A binder for the antitoxin Xre/MbcA/ParS toxin-binding domain-containing protein of Pseudomonas faces a surface of helices and loops on which oily side chains mingle with polar groups. Burying the former is rewarding only if the shapes match, while covering the latter strips away water that the binder must somehow replace.

The target sequence, which may be one domain of the protein, is: MSPDQHDRYLEVLDAAKSLFGGDLDAALHWLSCPLKAFGGKAPAAMVTTRLETDTAIELIRRLEHGFVA

The starting design is a helical minibinder of 79 residues: EEEVEEELKNLKETLKELKGLFSPEELEKLFKGLSERFLRKVIRKLARKNGLGPGEIDKEIVEEIKERINEAYKSAISD

Predicted structure:
């Protein structure tokens, strides 16, 4: 994994961990699940471009707002 | 109470929006991971409105709210 992709992965992981209330295991499991919203890519794979990563983070933030807010 | 009804309506609307973004299997995995957090939020709000600590809410009421959360989920994904 390139340094840039590693950094973007950490951003996605941090957002997912916040969504699951600090439950790292739940966050990691969900990060590996392919999603229809991402064209069949798992959230952990949304690190190829900045745009792709921002899309994933925005969806995670929408989920957190709707469930946890 | 009315606070609980409002939270359940908000949950149902959120799930309906997500239905267009996720498959039923994806939504189930997400809901299993988050439903407990949502329940705790609702119980905390209910306790605060009644001047109680969260642990002072009757277990029968907690179980009823939990059941209603599951029913809201089922209703949202069936449409």
């Amino acid at each position: 994994m390139s340094p840039d992709q590693h950094d973007r992965y950490l951003e996605v992981l941090d957002a997912a961990k916040s969504l699951f209330g600090g439950d790292l295991d739940a966050a990691l499991h969900w990060l590996s699940c392919p999603l229809k919203a991402f064209g069949g890519k798992a959230p952990a794979a949304m690190v190829t471009t900045r745009l792709e990563t921002d899309t994933a983070i925005e969806l995670i933030r929408r989920l957190e707002h709707g469930f946890v807010a | 109470e009315e606070e609980v009804e409002e939270e359940l309506k908000n949950l149902k609307e959120t799930l309906k929006e997500l239905k267009g973004l996720f498959s039923p299997e994806e939504l189930e995995k997400l809901f299993k991971g988050l439903s407990e957090r949502f329940l705790r939020k609702v119980i905390r709000k209910l306790a605060r409105k009644n001047g109680l600590g969260p642990g002072e809410i009757d277990k029968e009421i907690v179980e009823e709210i939990k059941e209603r959360i599951n029913e809201a989920y089922k209703s949202a994904i069936s449409d």

All structures and outcomes here are computed, and none comes from an experiment. Each variant is made from the incumbent, the best design so far, and is compared with it. Mutations are always in the binder. At the outset, the starting design cannot be placed on the target with confidence.

## Variant 1: Leu15 and Phe31

Leu15 to Phe enlarges a side chain in the first helix, and Phe31 to Asp trades a ring for a charge in the second. Neither original residue has an assignable contact. The variant ranks worse and is dropped. Its placement is also uncertain, so contacts cannot say which mutation is responsible.

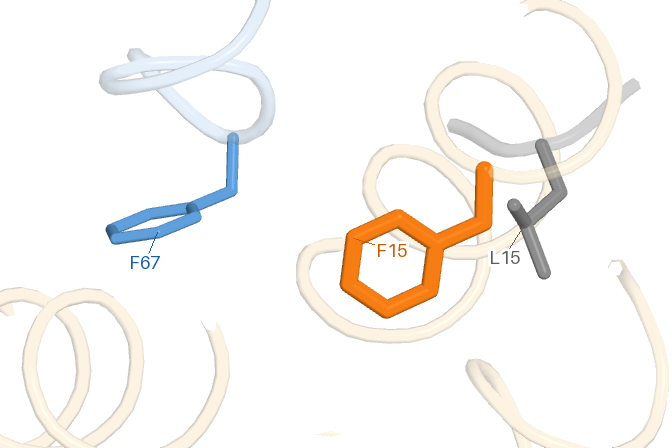
Leu15 to Phe near target Phe67, with the old side chain in gray, the new one in orange and target residues in blue. Each close-up shows one of several predicted models, with close polar atoms joined by dashes; the discussion ignores those that don't recur across predictions.

## Variant 2: Phe22 and Glu26

Phe22 to Tyr adds a hydroxyl in the loop between the first two helices, while Glu26 to Met removes a charge early in the second. Their original partners are unknown. Predicted affinity falls, and the starting design stays. With no reliable binding arrangement, the cause remains open.

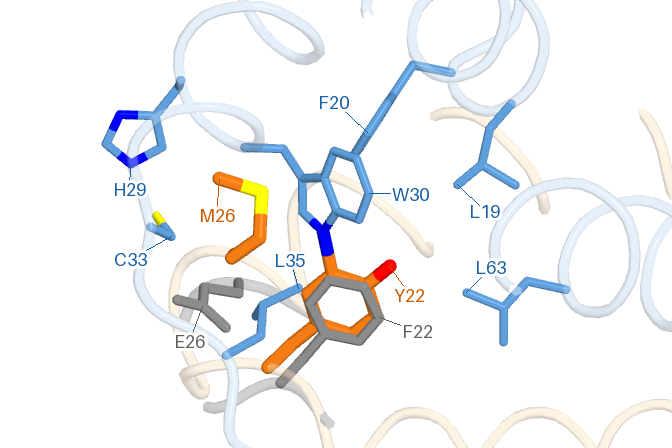
Phe22 to Tyr and Glu26 to Met, with the old binder overlaid on the new pose, near target residues including Trp30, Leu35 and Leu63.

## Variant 3: Ile77

Ile77 to Val removes a methylene group near the end of the third helix, where no contact is established. The mutation is predicted to be tolerated but brings no gain, and it is not kept. The binder's position is still unresolved.

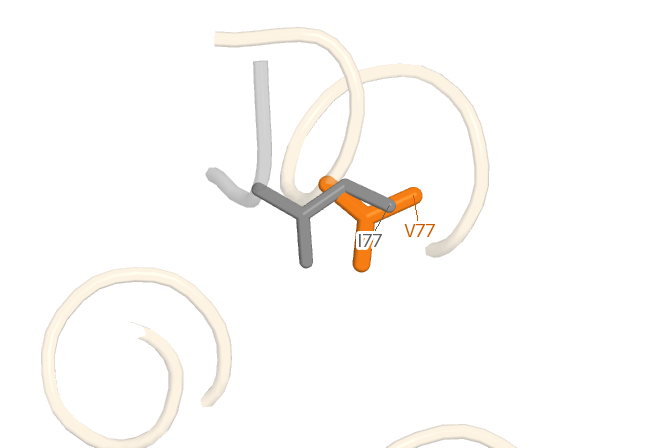
Ile77 to Val, with no target residue near enough to draw.

## Variant 4: Phe31

Phe31 to Trp keeps an aromatic residue in the second helix, again without a known partner. The ranking is about the same, so phenylalanine stays. The larger ring does not settle the binder onto the target.

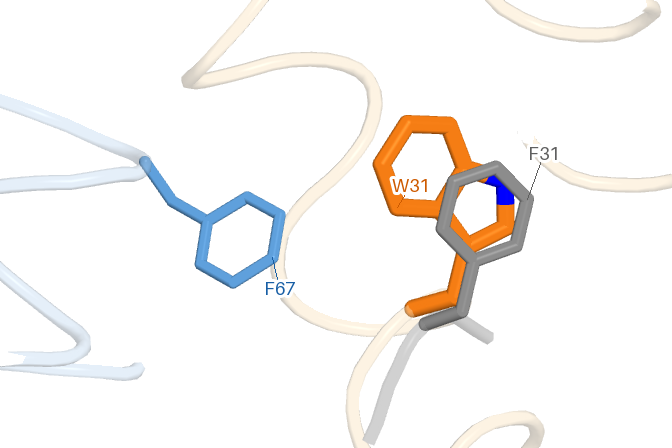
Phe31 to Trp near target Phe67.

## Variant 5: Lys19

Lys19 to Glu reverses a charge in the first helix, at a residue with no assigned contact. Predicted binding is essentially unchanged, and the mutation is left behind. The complex remains too uncertain to reveal any charge pairing.

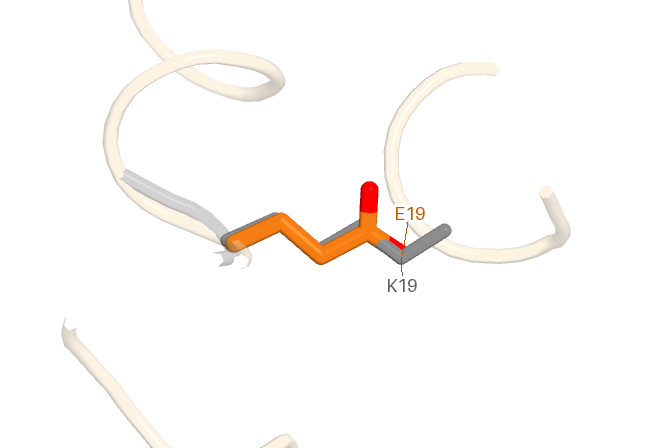
Lys19 to Glu, with no target residue within drawing range.

## Variant 6: Phe22

Phe22 to Trp alters the loop residue on its own, its contacts still undefined. This variant is a poorer predicted binder and is discarded. It too lacks a dependable placement, but together with the tyrosine variant it hints that enlarging this ring is unhelpful.

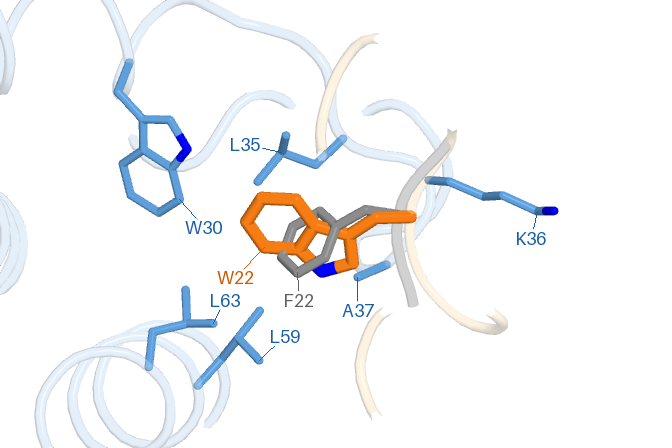
Phe22 to Trp among target Trp30, Leu35, Lys36, Ala37, Leu59 and Leu63.

## Variant 7: Ser23 and Ile61

Ser23 to Thr adds a methyl group in the loop, and Ile61 to Thr makes a third-helix position more polar. Neither starts with a known contact. The variant ranks better and becomes the incumbent.

A credible complex now emerges, with Thr23 resting against target Lys36 and Thr61 making no lasting contact. The added methyl may suit the hydrocarbon stem of that lysine, although Thr61 could equally act through the binder's fold.

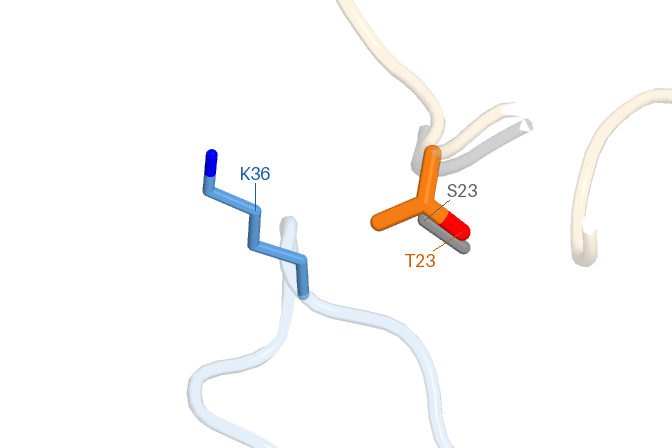
Ser23 to Thr beside target Lys36.

## Variant 8: Asn10

Asn10 to Arg places a long, positive side chain in the first helix, where asparagine has no persistent contact. The ranking hardly moves, and the incumbent stands. Arg10 only grazes target Ala69, probably too lightly to matter.

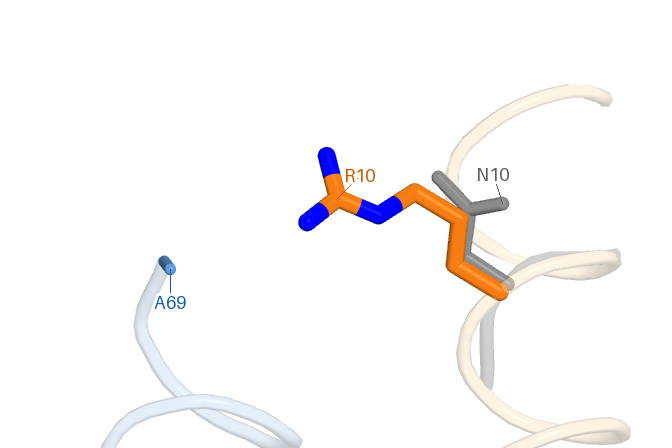
Asn10 to Arg near target Ala69.

## Variant 9: Gly33

Gly33 to Met adds a side chain in the second helix, where glycine merely brushes target Phe20. Predicted affinity rises, and the mutation is carried forward.

Met33 nestles against target Phe20, Ala26, His29 and Trp30. A flexible, nonpolar chain plausibly fills space among these rings that glycine leaves empty, and methionine also favors a helix more than glycine does. Binder Arg37 gains packing with target Phe20, and binder Phe38 with target Phe67. The improvement comes despite the loss of hydrogen bonds from binder Thr14 and Lys41 to the backbone of target Gly66 and Phe67, respectively.

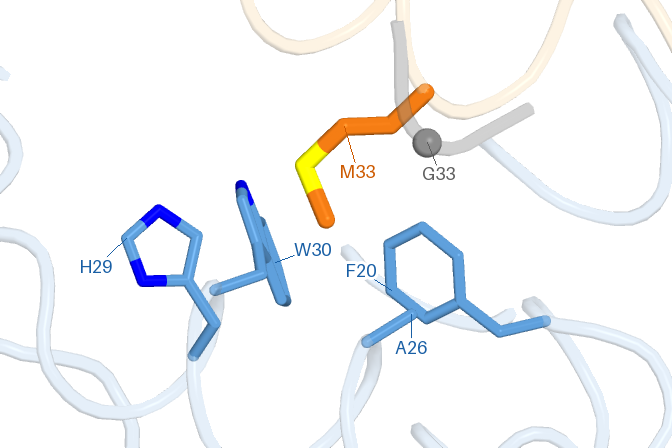
Gly33 to Met among target Phe20, Ala26, His29 and Trp30.

## Variant 10: Asn10 and Phe38

Asn10 to Arg returns, paired with Phe38 to Val in the second helix. Asn10 has no stable partner, whereas Phe38 lies against target Phe67. The pair is predicted to be advantageous, and both are retained.

Val38 still meets target Phe67, and Arg10 holds no contact. Binder Thr14 and Lys41 recover their hydrogen bonds to the target backbone, and Thr14 also packs against Phe67. The smaller valine may let the helices seat more closely. It is the likelier contributor, since Arg10 alone was neutral, although that test used an earlier incumbent.

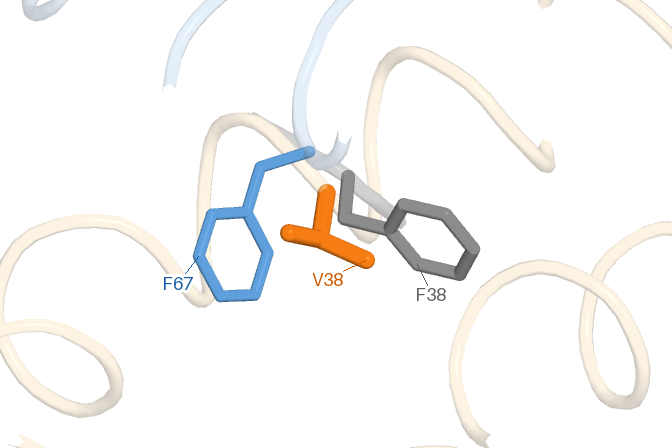
Phe38 to Val beside target Phe67.

## Variant 11: Leu21 and Leu30

Leu21 to Tyr and Leu30 to Phe introduce rings in the first and second helices. Leu21 lightly touches target Ala37, Leu59 and Arg62, while Leu30 sits against target Trp30 and Leu63. The variant ranks far worse and is rejected.

The binder can no longer be positioned reliably. Crowding is a reasonable inference, especially where Leu30 already fits against the target, but either ring could be the cause.

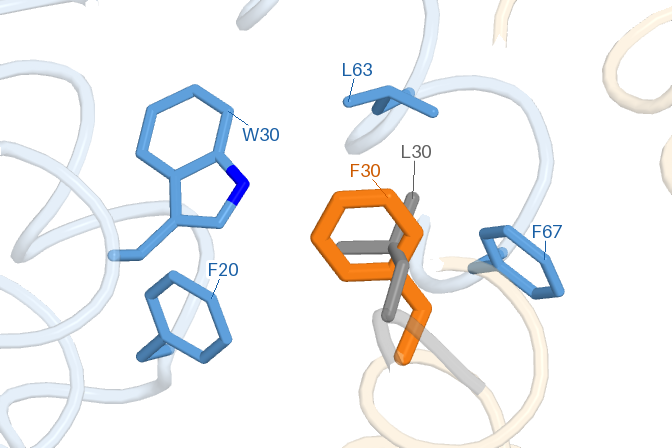
Leu30 to Phe among target Phe20, Trp30, Leu63 and Phe67.

## Variant 12: Leu15, Phe22 and Glu36

Three mutations come together: Leu15 to Ile, Phe22 to Met and Glu36 to Gly. Leu15 contacts target Phe67, Phe22 lies against target Leu35, Leu59 and Leu63, and Glu36, in the second helix, has no regular partner. The combination is predicted to bind better and takes over as incumbent.

Ile15 preserves the Phe67 contact, Met22 only skims Leu35 and Leu63, and Gly36 remains unengaged. These lighter contacts do not explain the gain. A slimmer residue at position 22 may fit more easily, in keeping with the tyrosine and tryptophan results, but no mutation is isolated here.

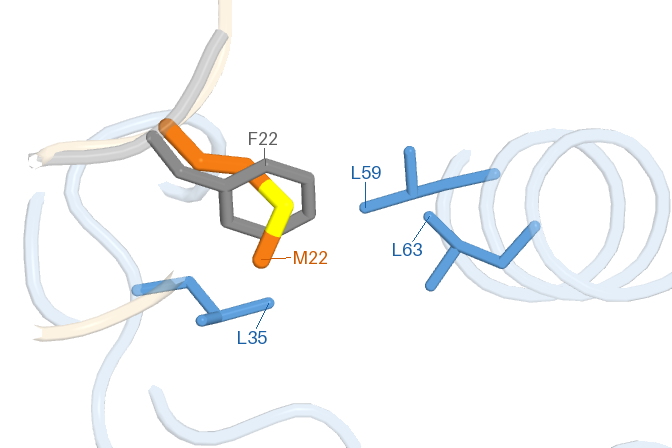
Phe22 to Met near target Leu35, Leu59 and Leu63.

## Variant 13: Thr14 and Lys41

Thr14 to Gln lengthens a polar residue in the first helix, and Lys41 to Ile removes an amino group in the second. Thr14 hydrogen-bonds to the backbone of target Gly66 and packs against Gly66 and Phe67. Lys41 bonds to the backbone of target Phe67 and lies along Val68. Predicted affinity falls sharply, so neither mutation survives.

Gln14 still touches Gly66 and Ile41 still touches Val68, but the hydrogen bonds vanish, and Phe67 loses contact with binder positions 11 and 14. New packing by binder Leu21 against target Leu59 and Arg62, and by Met22 against Leu63, does not compensate. Isoleucine cannot donate a side-chain hydrogen bond and glutamine may overreach, probably loosening the hold on this end of the target.

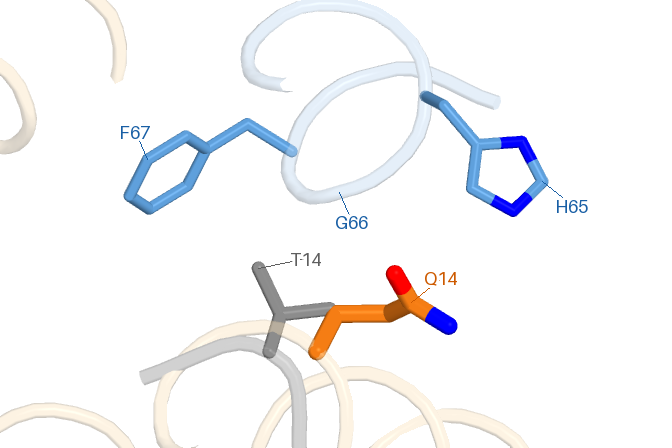
Thr14 to Gln beside target His65, Gly66 and Phe67.

## Variant 14: Met33

Met33 to Phe substitutes a ring for the chain that contacts target Phe20, Ala26, His29 and Trp30. The result is a much poorer predicted binder, and methionine stays.

Phe33 keeps the other partners but loses Trp30. Since methionine outranks both glycine and phenylalanine, this hollow seems to need filling by a chain that can bend to its shape.

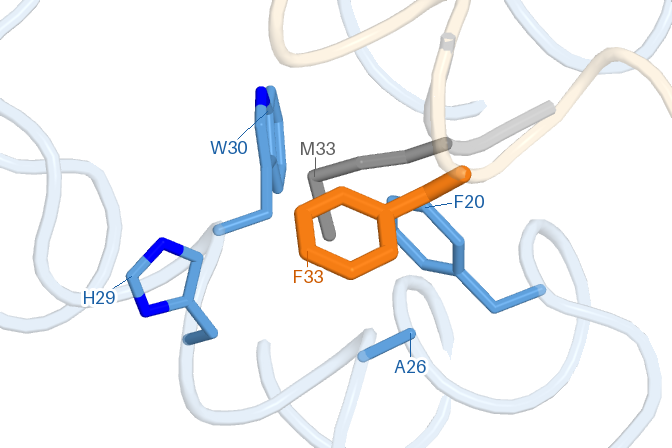
Met33 to Phe among target Phe20, Ala26, His29 and Trp30.

## Variant 15: Glu1

Glu1 to Ser removes a negative charge at the binder's amino terminus, which has no sustained contact with the target. The variant ranks better and is adopted.

Ser1 makes no such contact either, although binder Glu26 gains packing against target Lys36. Any effect is presumably indirect, and the contacts offer no clear mechanism.

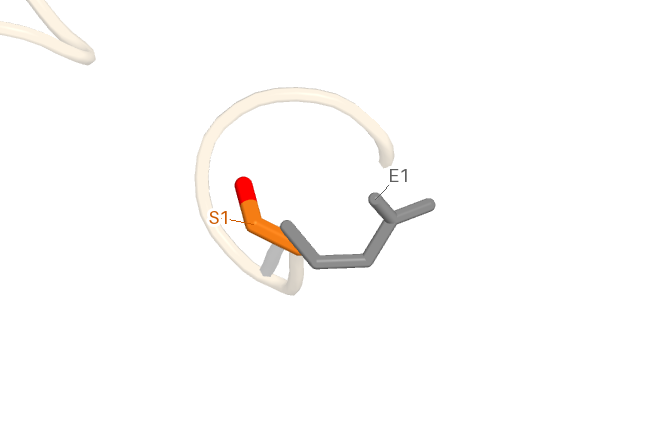
Glu1 to Ser, with no target residue close enough to show.

## Variant 16: Glu26 and Lys45

Glu26 to Pro and Lys45 to Phe both remove charges from the second helix. Glu26 lies against target Leu35 and Lys36 and hydrogen-bonds to the Lys36 backbone, while Lys45 just reaches target Ala69. The pair is predicted to be highly damaging and is discarded.

The binder shifts. Pro26 meets target Cys33 and Leu35, and Phe45 finds no lasting partner. Binder Lys19 and Leu21 form backbone hydrogen bonds with target Lys36, and Glu25 bonds to target His29. However, Thr14 loses its hold on target Gly66, and Leu11 leaves target Phe67. Proline cannot reproduce the glutamate's hydrogen bond, which may prompt the shift, though Phe45 could share the blame.

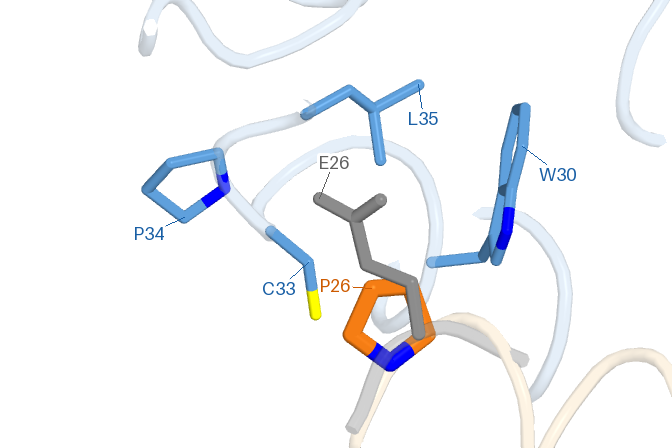
Glu26 to Pro, with the old binder overlaid on the new pose, near target Trp30, Cys33, Pro34 and Leu35.

## The resulting design

Variant 15 is the best overall: SEEVEEELKRLKETIKELKGLMTPEELEKLFKMLSGRVLRKVIRKLARKNGLGPGEIDKETVEEIKERINEAYKSAISD

It carries Ser1, Arg10, Ile15, Met22, Thr23, Met33, Gly36, Val38 and Thr61. It ranks far better than the starting design, and its interface is predicted with confidence.

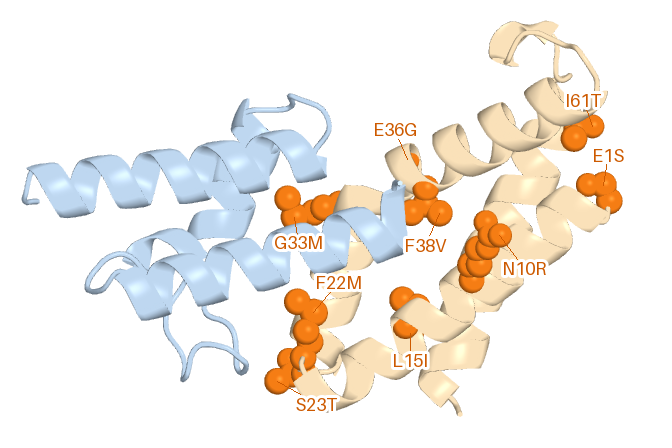
The final complex, with the target in pale blue, the binder in pale orange and side chains that differ from the start as orange spheres.

## What the target asks of a binder

The predictions favor an aliphatic surface laid against the target's aromatic and leucine side chains. Binder Leu11, Ile15, Leu18, Leu34 and Val38 surround target Phe67, while Leu18, Met22 and Leu30 cover target Leu63. Position 33 does best with flexible methionine, which reaches target Phe20, Ala26, His29 and Trp30.

Around this core, the modelled interface relies on polar side chains that reach the target's backbone: Thr14 to Gly66, Lys41 to Phe67, Glu26 to Lys36, and Arg37 to Ser18 and Leu19. Binder Thr23 adds packing against target Lys36, and binder Lys29 bonds to target His29.

The predictions argue against phenylalanine at binder position 33 and tryptophan at 22. Rings at 21 and 30, replacement of Thr14 and Lys41, and proline at 26 with phenylalanine at 45 also fare badly, though only as pairs. Overall, they favor filling space with adaptable nonpolar side chains while preserving the hydrogen bonds at the rim.